# Mutations in a nanobody designed against a Clostridium acetyltransferase domain protein

The target was a GCN5-related N-acetyltransferase domain protein from Clostridium sp.

Target sequence, which may be one domain of the protein: MIKVDIVFRKAKVIDLDGINTLIGDVFKHHLDEVNNNLDMFNLVGVHNNIVVAHLYVTKIYNAITKENWYKIDDLCVKEGYRGLGIGTKLLEKLDQVAKSDNISYLELTSNKKRCAAHKLYQKNNFKIIETDLFRKEIN

Starting nanobody, numbered sequentially rather than by an antibody scheme: QVQLVESGGALVQPGGSLRLSCAASGFDFRFFDTRWYRQAPGKEREWVAGMEEEGRGTSYEDSVKGRFTISRDDARNTVYLQMNSLKPEDTAVYYCNVDILRDYWGQGTQVTVSS

Folding the sequences together gives this model.
């Protein structure tokens, strides 16, 4: 296994194209801008100025439970960099950010077909919640 | 809650040594860049030394190179500043800093170098 020197950090404006290459390839998604603030931010893994890992965070307050939590979207690792523990290191960085921000829990949803992603989440102490997601389109 | 607590500041004679400590809670120093700053009376706060996450590297302001050393004890979640060959111009309040989603600062520890 290659010992890659990857820096895990908040995304900068310069990372936008690299993020879009990665999330476009994996999810067919596009981000118009990197807009870092306390409630929404991206974390990236960077190797030789190439974005090789990404996740997006939305901070949510639930007034009934009185808890802040992070919703994770578009968590992915670049093809060719998978299987090197990079996803785990990205999640470990996020855990420390969450701890500093007094976050109660992290949640995500993942397509059932993404078996490797599910293994990553389970190794990182995510538990499957047995519930359904319902979506209603508003036109 | 993030908390940084500096300690170890004292009155010392020129040529003496001190070790400052910065103990952290609410995060793990391994995952973030850590910095020491100082502020002398009537001056702006100035950067002194830095340590990159995961031991990737250290850096120092020119006037302290070779005299000051930043280090970290991961088990105690504590960052140190070893200060040798102290000079009167090193007299300042020393602050520990980490940048996570925002900058966090300790309350500072006073170092005074005087005969």
């Amino acid at each position: 296994m290659i010992k890659v020197d990857i820096v895990f950090r908040k995304a900068k404006v310069i990372d936008l194209d690299g993020i879009n290459t990665l999330i476009g390839d994996v999810f067919k998604h596009h981000l118009d801008e990197v807009n870092n603030n306390l409630d929404m931010f991206n974390l990236v893994g960077v190797h030789n100025n190439i974005v090789v890992a990404h996740l997006y965070v939305t901070k949510i307050y639930n007034a009934i439970t009185k808890e802040n939590w992070y919703k994770i979207d578009d968590l992915c690792v670049k093809e060719g960099y998978r299987g090197l523990g990079i996803g785990t290191k990205l999640l470990e960085k996020l855990d420390q950010v969450a701890k500093s921000d007094n976050i109660s829990y992290l949640e995500l949803t993942s397509n059932k077909k993404r078996c490797a992603a599910h293994k990553l989440y389970q190794k990182n102490n995510f538990k499957i919640i047995e519930t359904d997601l319902f979506r209603k389109e508003i036109n | 809650q993030v908390q940084l607590v500096e300690s170890g500041g004292a009155l010392v004679q020129p040529g003496g040594s001190l070790r400052l400590s910065c103990a952290a809670s609410g995060f793990d120093f391994r995952f973030f860049d850590t910095r020491w700053y100082r502020q002398a009376p009537g001056k702006e706060r100035e950067w002194v030394a830095g340590m990159e996450e995961e031991g990737r590297g250290t850096s120092y302001e020119d006037s302290v190179k070779g005299r000051f050393t930043i280090s970290r004890d991961d088990a105690r979640n504590t960052v140190y500043l070893q200060m040798n060959s102290l000079k009167p111009e090193d007299t300042a309040v020393y602050y520990c800093n980490v940048d996570i989603l925002r900058d966090y600062w300790g309350q500072g520890t006073q170092v005074t170098v005087s005969s």

All structures and binding effects described here were computed, and confirming them would take experiments.

1. The first mutant carried I100L in CDR3, where the binder's isoleucine lay against V97 and S100 on a target helix. Predicted binding was far weaker than for the starting design, which remained the parent. The mutant could not be placed reliably on the target, so there were no new contacts to inspect. Leucine is as large and about as hydrophobic as isoleucine, but it branches one carbon farther from the backbone. So large a penalty for so small a change suggested that this spot depended on the shape of the side chain.

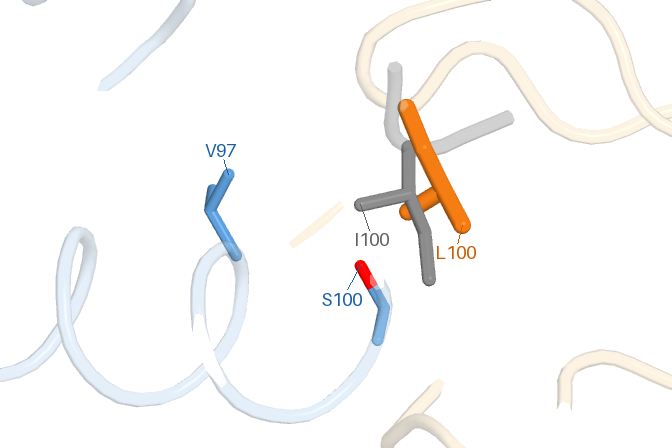
I100L beside target V97 and S100, with the old side chain in gray, the new one in orange and the target residues in blue. Throughout, dashed lines are the polar contacts of just the one model drawn; the description keeps to bonds found in a majority of the models.

2. G26P changed a CDR1 glycine whose backbone was hydrogen-bonded to the backbone of target S100. The mutation was expected to enhance affinity, and this mutant became the parent. The hydrogen bond was gone, and the proline rested against target K99 instead. Glycine leaves a loop very flexible, whereas proline restricts the backbone and offers a small nonpolar ring. A stiffer loop, the contact with the lysine, or both may have more than repaid the lost bond.

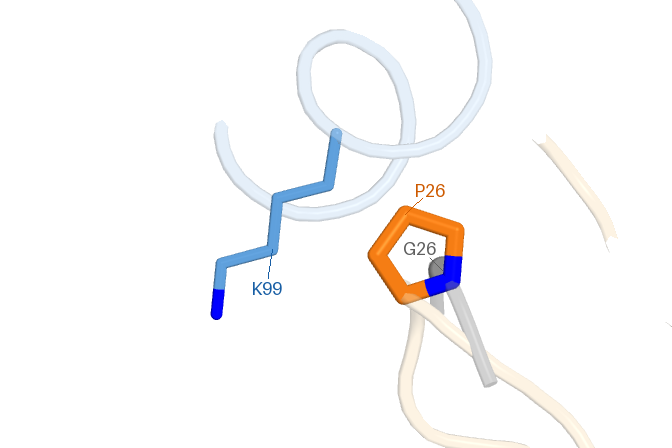
G26P in CDR1, shown with target K99.

3. In CDR2, R56S replaced an arginine that formed a salt bridge with target D5, donated a hydrogen bond to the backbone of target I6 and lay against target V7. This mutant was a poorer predicted binder, and the parent was kept. The serine made no lasting contact with the target. It was probably too short to reach this stretch near the target's N terminus, and it had no positive charge to pair with the aspartate.

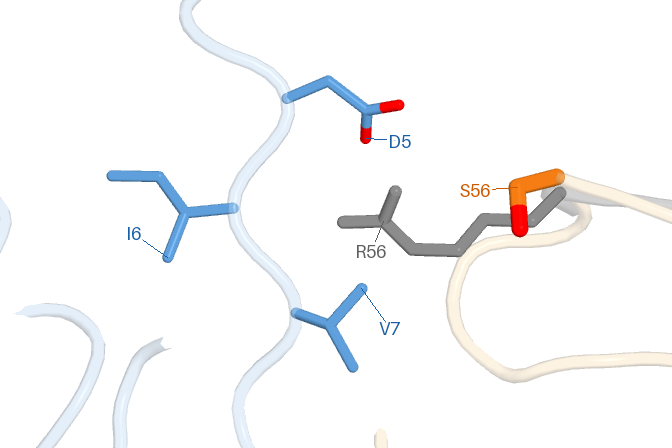
R56S with target residues D5, I6 and V7.

4. P26L+R56K altered both the CDR1 proline that touched target K99 and the CDR2 arginine that engaged target D5, I6 and V7. Together the mutations were predicted to diminish binding, and neither was carried forward. Binder L26 had a backbone hydrogen bond with target S100 in place of the K99 contact, while binder K56 kept the salt bridge to D5 and the bond to I6 but no longer touched V7. Elsewhere, the backbone of binder L101 gained a hydrogen bond to target K10, and binder D28 lost its packing against target Q96. Keeping a positive charge at position 56 was thus not enough to match the parent here, though the cost could have come from either mutation or both.

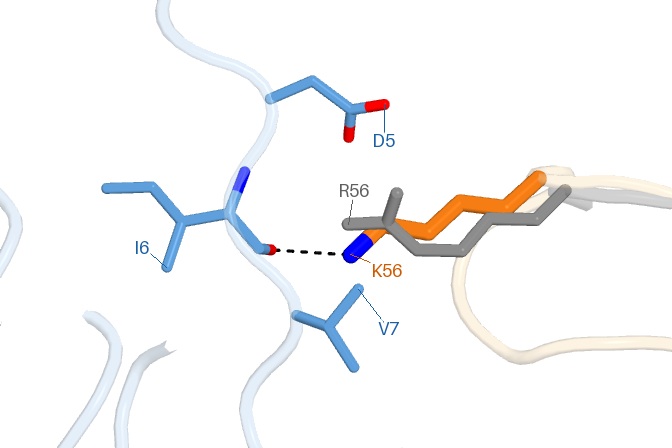
The R56K mutation of P26L+R56K, with target D5, I6 and V7.

5. D28Q+D99E replaced two binder aspartates. D28 in CDR1 leaned on target Q96 and hydrogen-bonded to it through its own backbone, whereas D99 in CDR3 had no persistent partner on the target. Predicted binding was stronger, and both mutations joined G26P in the new parent. Binder Q28 met target Q96 just as the aspartate had, and binder E99 still made no regular contact, so the contacts did not explain the gain. Removing a negative charge from CDR1 or subtly adjusting CDR3 might have helped, but the two effects could not be separated.

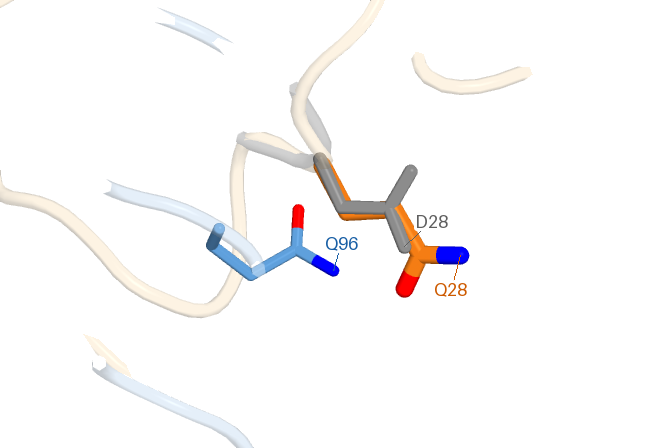
The D28Q mutation of D28Q+D99E, next to target Q96.

6. F32N put a small polar side chain in place of a CDR1 phenylalanine that sat against K93, Q96 and V97 of the target helix. The change was predicted to be severely damaging, and the parent stood. No trustworthy model of the bound mutant emerged. A phenyl ring can cover both a valine and the aliphatic stems of lysine and glutamine, and asparagine presumably lacked the shape and nonpolar surface to do so.

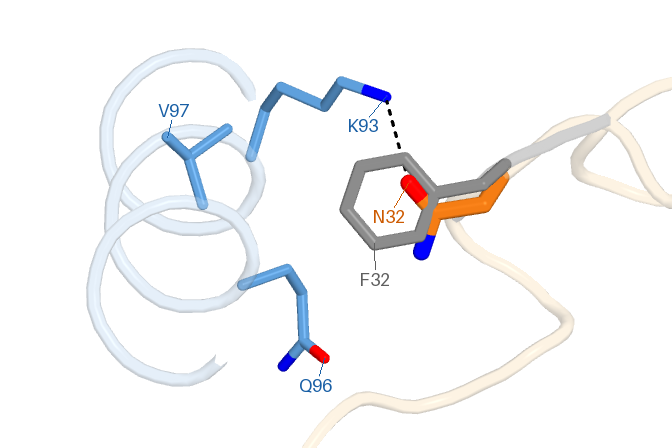
F32N alongside K93, Q96 and V97 of the target helix.

7. F31L+Y104G changed an aromatic residue in each of two loops. Binder F31 in CDR1 lay across target E92, K93 and Q96, with its backbone hydrogen-bonded to K93. Binder Y104 in CDR3 made a hydrogen bond to the backbone of target S100. The pair was expected to reduce affinity sharply and was not retained. The mutant's position on the target was too uncertain for contacts to be assigned. Leucine lacks the flat face of a ring, and glycine both removes a side chain and loosens the backbone, so either change could have contributed.

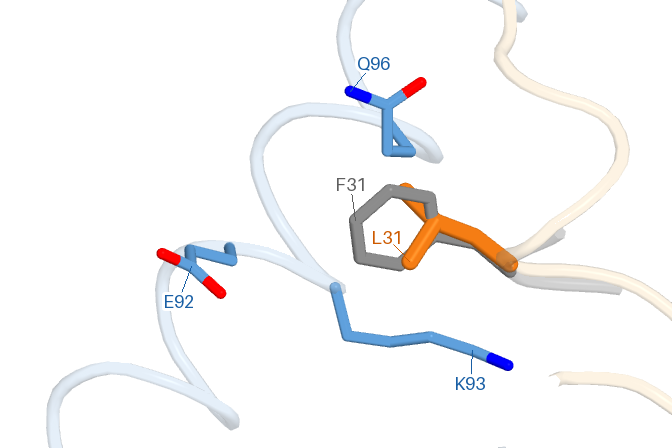
F31L from the double mutant, laid onto the parent's pose, with target E92, K93 and Q96.

8. R56V returned to the CDR2 arginine that reached target D5, I6 and V7, this time with a short hydrophobic side chain. Predicted binding was weaker, so the arginine stayed. Valine, like serine before it, failed to engage the target consistently. Although target V7 offered a nonpolar surface, hydrophobicity seemed to be of little use without the length to get there, and the salt bridge was lost as well.

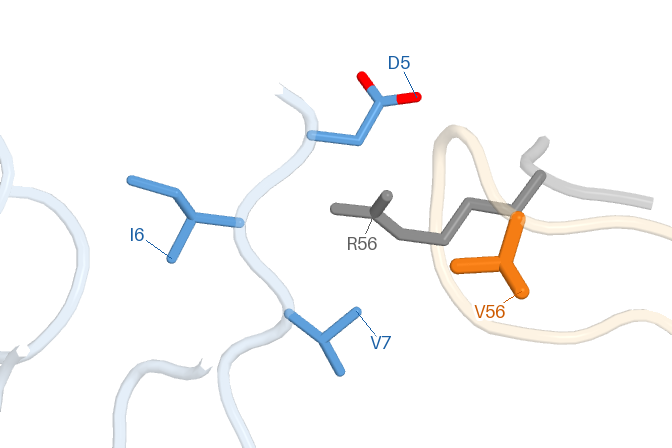
R56V in CDR2, with target D5, I6 and V7.

9. F32Q+E53T combined a change to the CDR1 ring that covered target K93, Q96 and V97 with a change to the CDR2 glutamate that formed a salt bridge with the same K93. The result was a much poorer predicted binder, and the parent was unchanged. No dependable binding arrangement was found. Given the outcome of F32N, losing the phenylalanine could plausibly have accounted for this by itself, and the mutant said little about what threonine did at position 53.

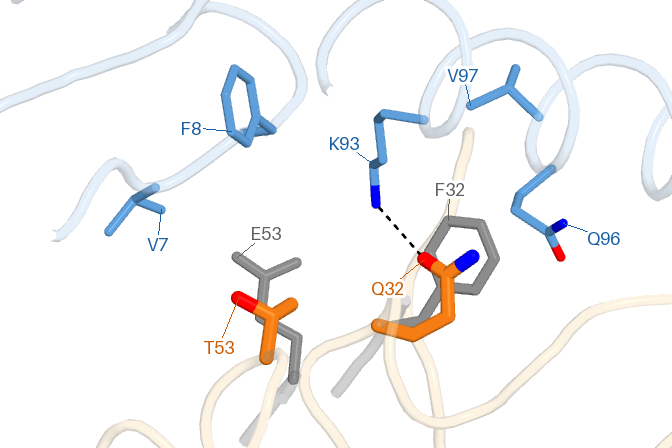
F32Q+E53T with target V7, F8, K93, Q96 and V97.

10. R56E reversed the charge of the binder arginine that paired with target D5 and also contacted I6 and V7. The mutation was predicted to diminish binding and was dropped. The glutamate found no stable partner on the target. An acid near D5 might have been repelled, but the outcome was broadly like those for serine and valine, so loss of the arginine's contacts was the simplest explanation for all three.

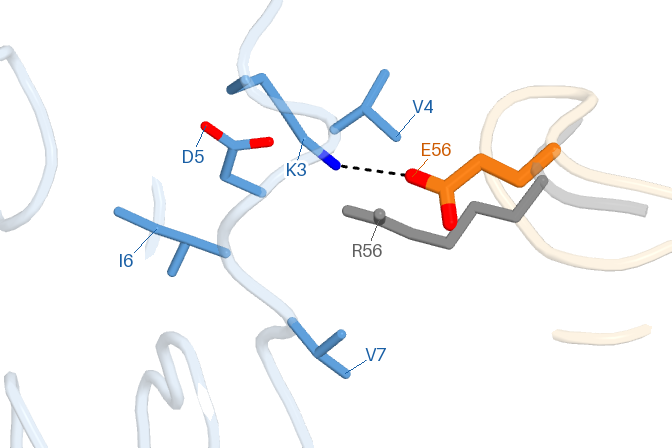
R56E and the target segment comprising K3, V4, D5, I6 and V7.

11. F31E introduced a carboxylate where the CDR1 phenylalanine had rested on target E92, K93 and Q96. Predicted binding was much weaker, and the parent kept its phenylalanine. The complex could not be modelled with any certainty. A glutamate might in principle have paired with target K93, but it would also have been near the acidic E92 and offered much less nonpolar surface. These target residues, for all their polar tips, appeared to serve as a platform for a ring.

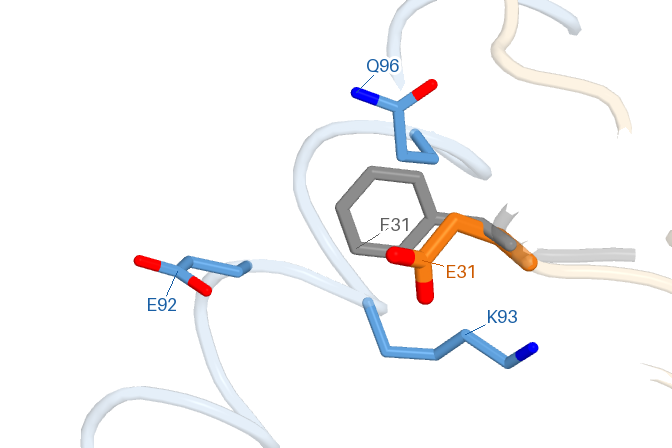
F31E beside target E92, K93 and Q96.

12. With F32W, the CDR1 residue lying against target K93, Q96 and V97 stayed aromatic but grew larger. This was expected to reduce affinity greatly, and the mutant was set aside. It had no well-defined placement on the target, so any clash could only be inferred. The indole may have been too bulky for the space that the phenyl ring filled. Taken with the asparagine and glutamine mutants, this pointed to a site that needed a close fit as well as a nonpolar ring.

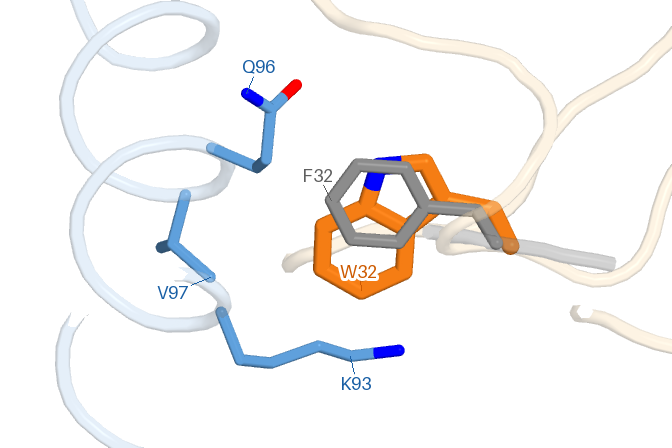
F32W with target K93, Q96 and V97.

13. P26F exchanged the CDR1 proline next to target K99 for a large aromatic residue. The mutant was a poorer predicted binder than the parent, and proline was retained. Binder F26 made the backbone hydrogen bond with target S100 seen earlier with glycine and leucine, and like them it did not pack against K99. Extra hydrophobic bulk therefore seemed no substitute for proline, whose advantage more likely lay in how it shaped the loop.

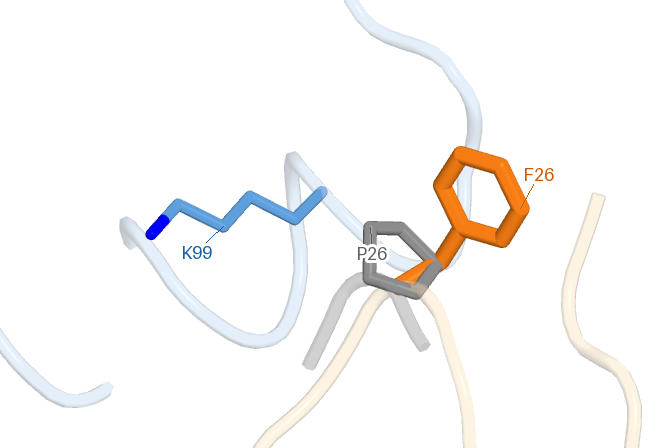
P26F in CDR1, shown with target K99.

14. F31E+Y104G removed the CDR1 ring that spanned target E92, K93 and Q96, together with the CDR3 tyrosine that bonded to the backbone of target S100. The combination was predicted to be highly damaging, leaving the parent in place. The model gave no credible bound arrangement. Since F31E alone had already carried a large penalty, this mutant could not reveal how much the tyrosine mattered.

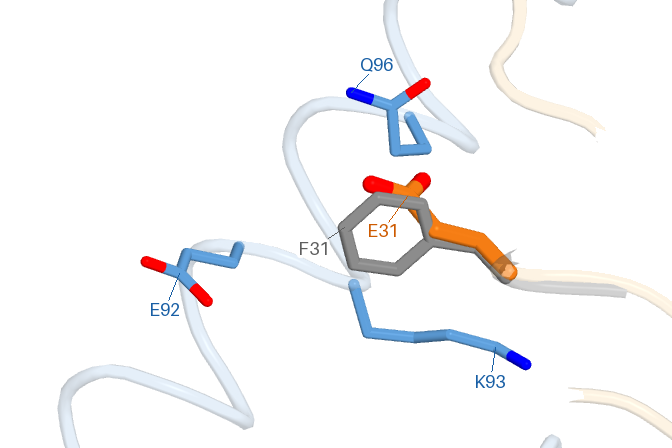
F31E from the double mutant, superimposed on the parent's pose, with target E92, K93 and Q96.

15. Q28K placed a positive charge in CDR1, where the glutamine touched target Q96 and hydrogen-bonded to it through the binder's backbone. The mutation was predicted to be tolerated, with binding about unchanged, and the parent kept Q28. Lysine preserved both the packing and the hydrogen bond. Aspartate, glutamine and lysine had now all made the same contacts, which suggested that these depended more on where the backbone lay than on the tip of the side chain.

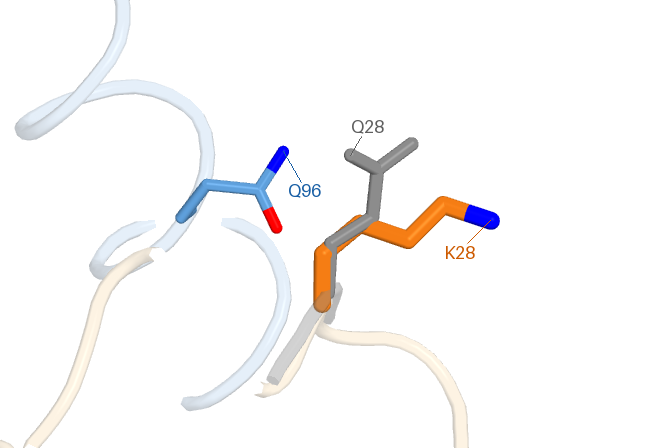
Q28K next to target Q96.

16. E53Q swapped the CDR2 glutamate, salt-bridged to target K93, for a neutral amide of nearly the same size. It was predicted to boost binding, and this mutant became the parent. In place of the salt bridge, binder Q53 formed a hydrogen bond to the backbone of F8 in a target strand. Binder R56 meanwhile lost its bond to the backbone of target I6 but kept its contacts with D5 and V7. An amide can donate hydrogen bonds as well as accept them, and it costs less to remove from water than a carboxylate does. That may have made the new bond worth more than an ion pair with a flexible lysine.

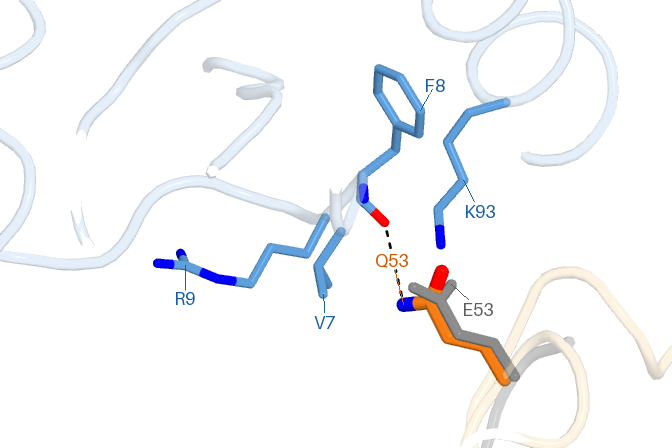
E53Q with target V7, F8, R9 and K93.

17. Y104V shortened the CDR3 residue that was hydrogen-bonded to the backbone of target S100. Predicted binding was weaker, and the mutation was not adopted. Valine made no sustained contact with the target, probably because it had neither the reach nor the hydroxyl of tyrosine. With binder F31 left intact this time, the result indicated that the tyrosine made a contribution of its own.

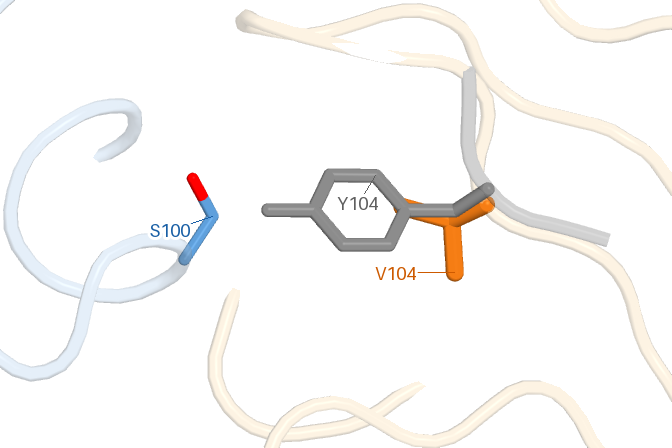
Y104V in CDR3, shown with target S100.

The best design overall was mutant 16, which carried G26P+D28Q+E53Q+D99E. It was a far better predicted binder than the starting nanobody, and its interface was modelled with confidence.

Final sequence: QVQLVESGGALVQPGGSLRLSCAASPFQFRFFDTRWYRQAPGKEREWVAGMEQEGRGTSYEDSVKGRFTISRDDARNTVYLQMNSLKPEDTAVYYCNVEILRDYWGQGTQVTVSS

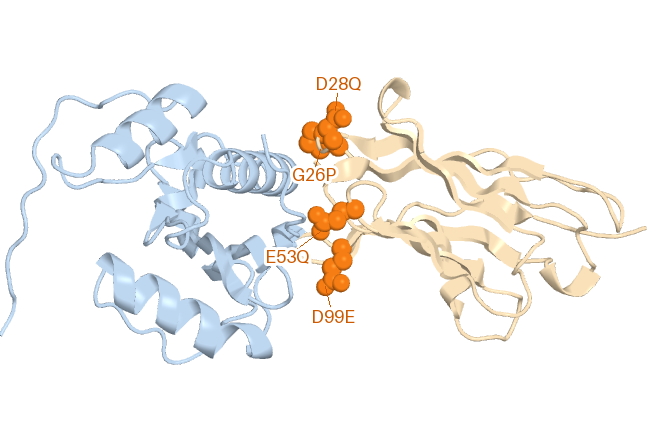
The whole final complex, with the target in pale blue, the binder in pale orange and the side chains that differ from the start as orange spheres.

The predictions favored a binder that fitted nonpolar side chains closely against the target helix from E92 to D101. The most sensitive binder positions were F31, over target E92, K93 and Q96; F32, over target K93, Q96 and V97; and I100, against target V97 and S100. Around this core, they favored a proline at binder position 26 beside target K99 and a tyrosine at 104 able to reach the backbone of target S100. Position 28 accepted glutamine or lysine about equally. In the final model, binder V2 also touched target S100, binder L101 touched target F41, V97 and D101, and binder R102 touched target L38, but the preferences of these positions went untested.

Toward the target's N terminus, the predictions favored a neutral amide at binder position 53 to bond with the backbone of target F8, and a long, positive arginine at 56 to reach target D5 and V7. The changes most clearly disfavored were polar replacements for either phenylalanine and even seemingly conservative changes of shape in the core, such as F32W and I100L. Short or acidic residues at 56, phenylalanine at 26 and valine at 104 carried smaller predicted penalties. Individual polar contacts were more negotiable than the core packing, since both G26P and E53Q traded an existing bond for a different contact and were expected to enhance affinity.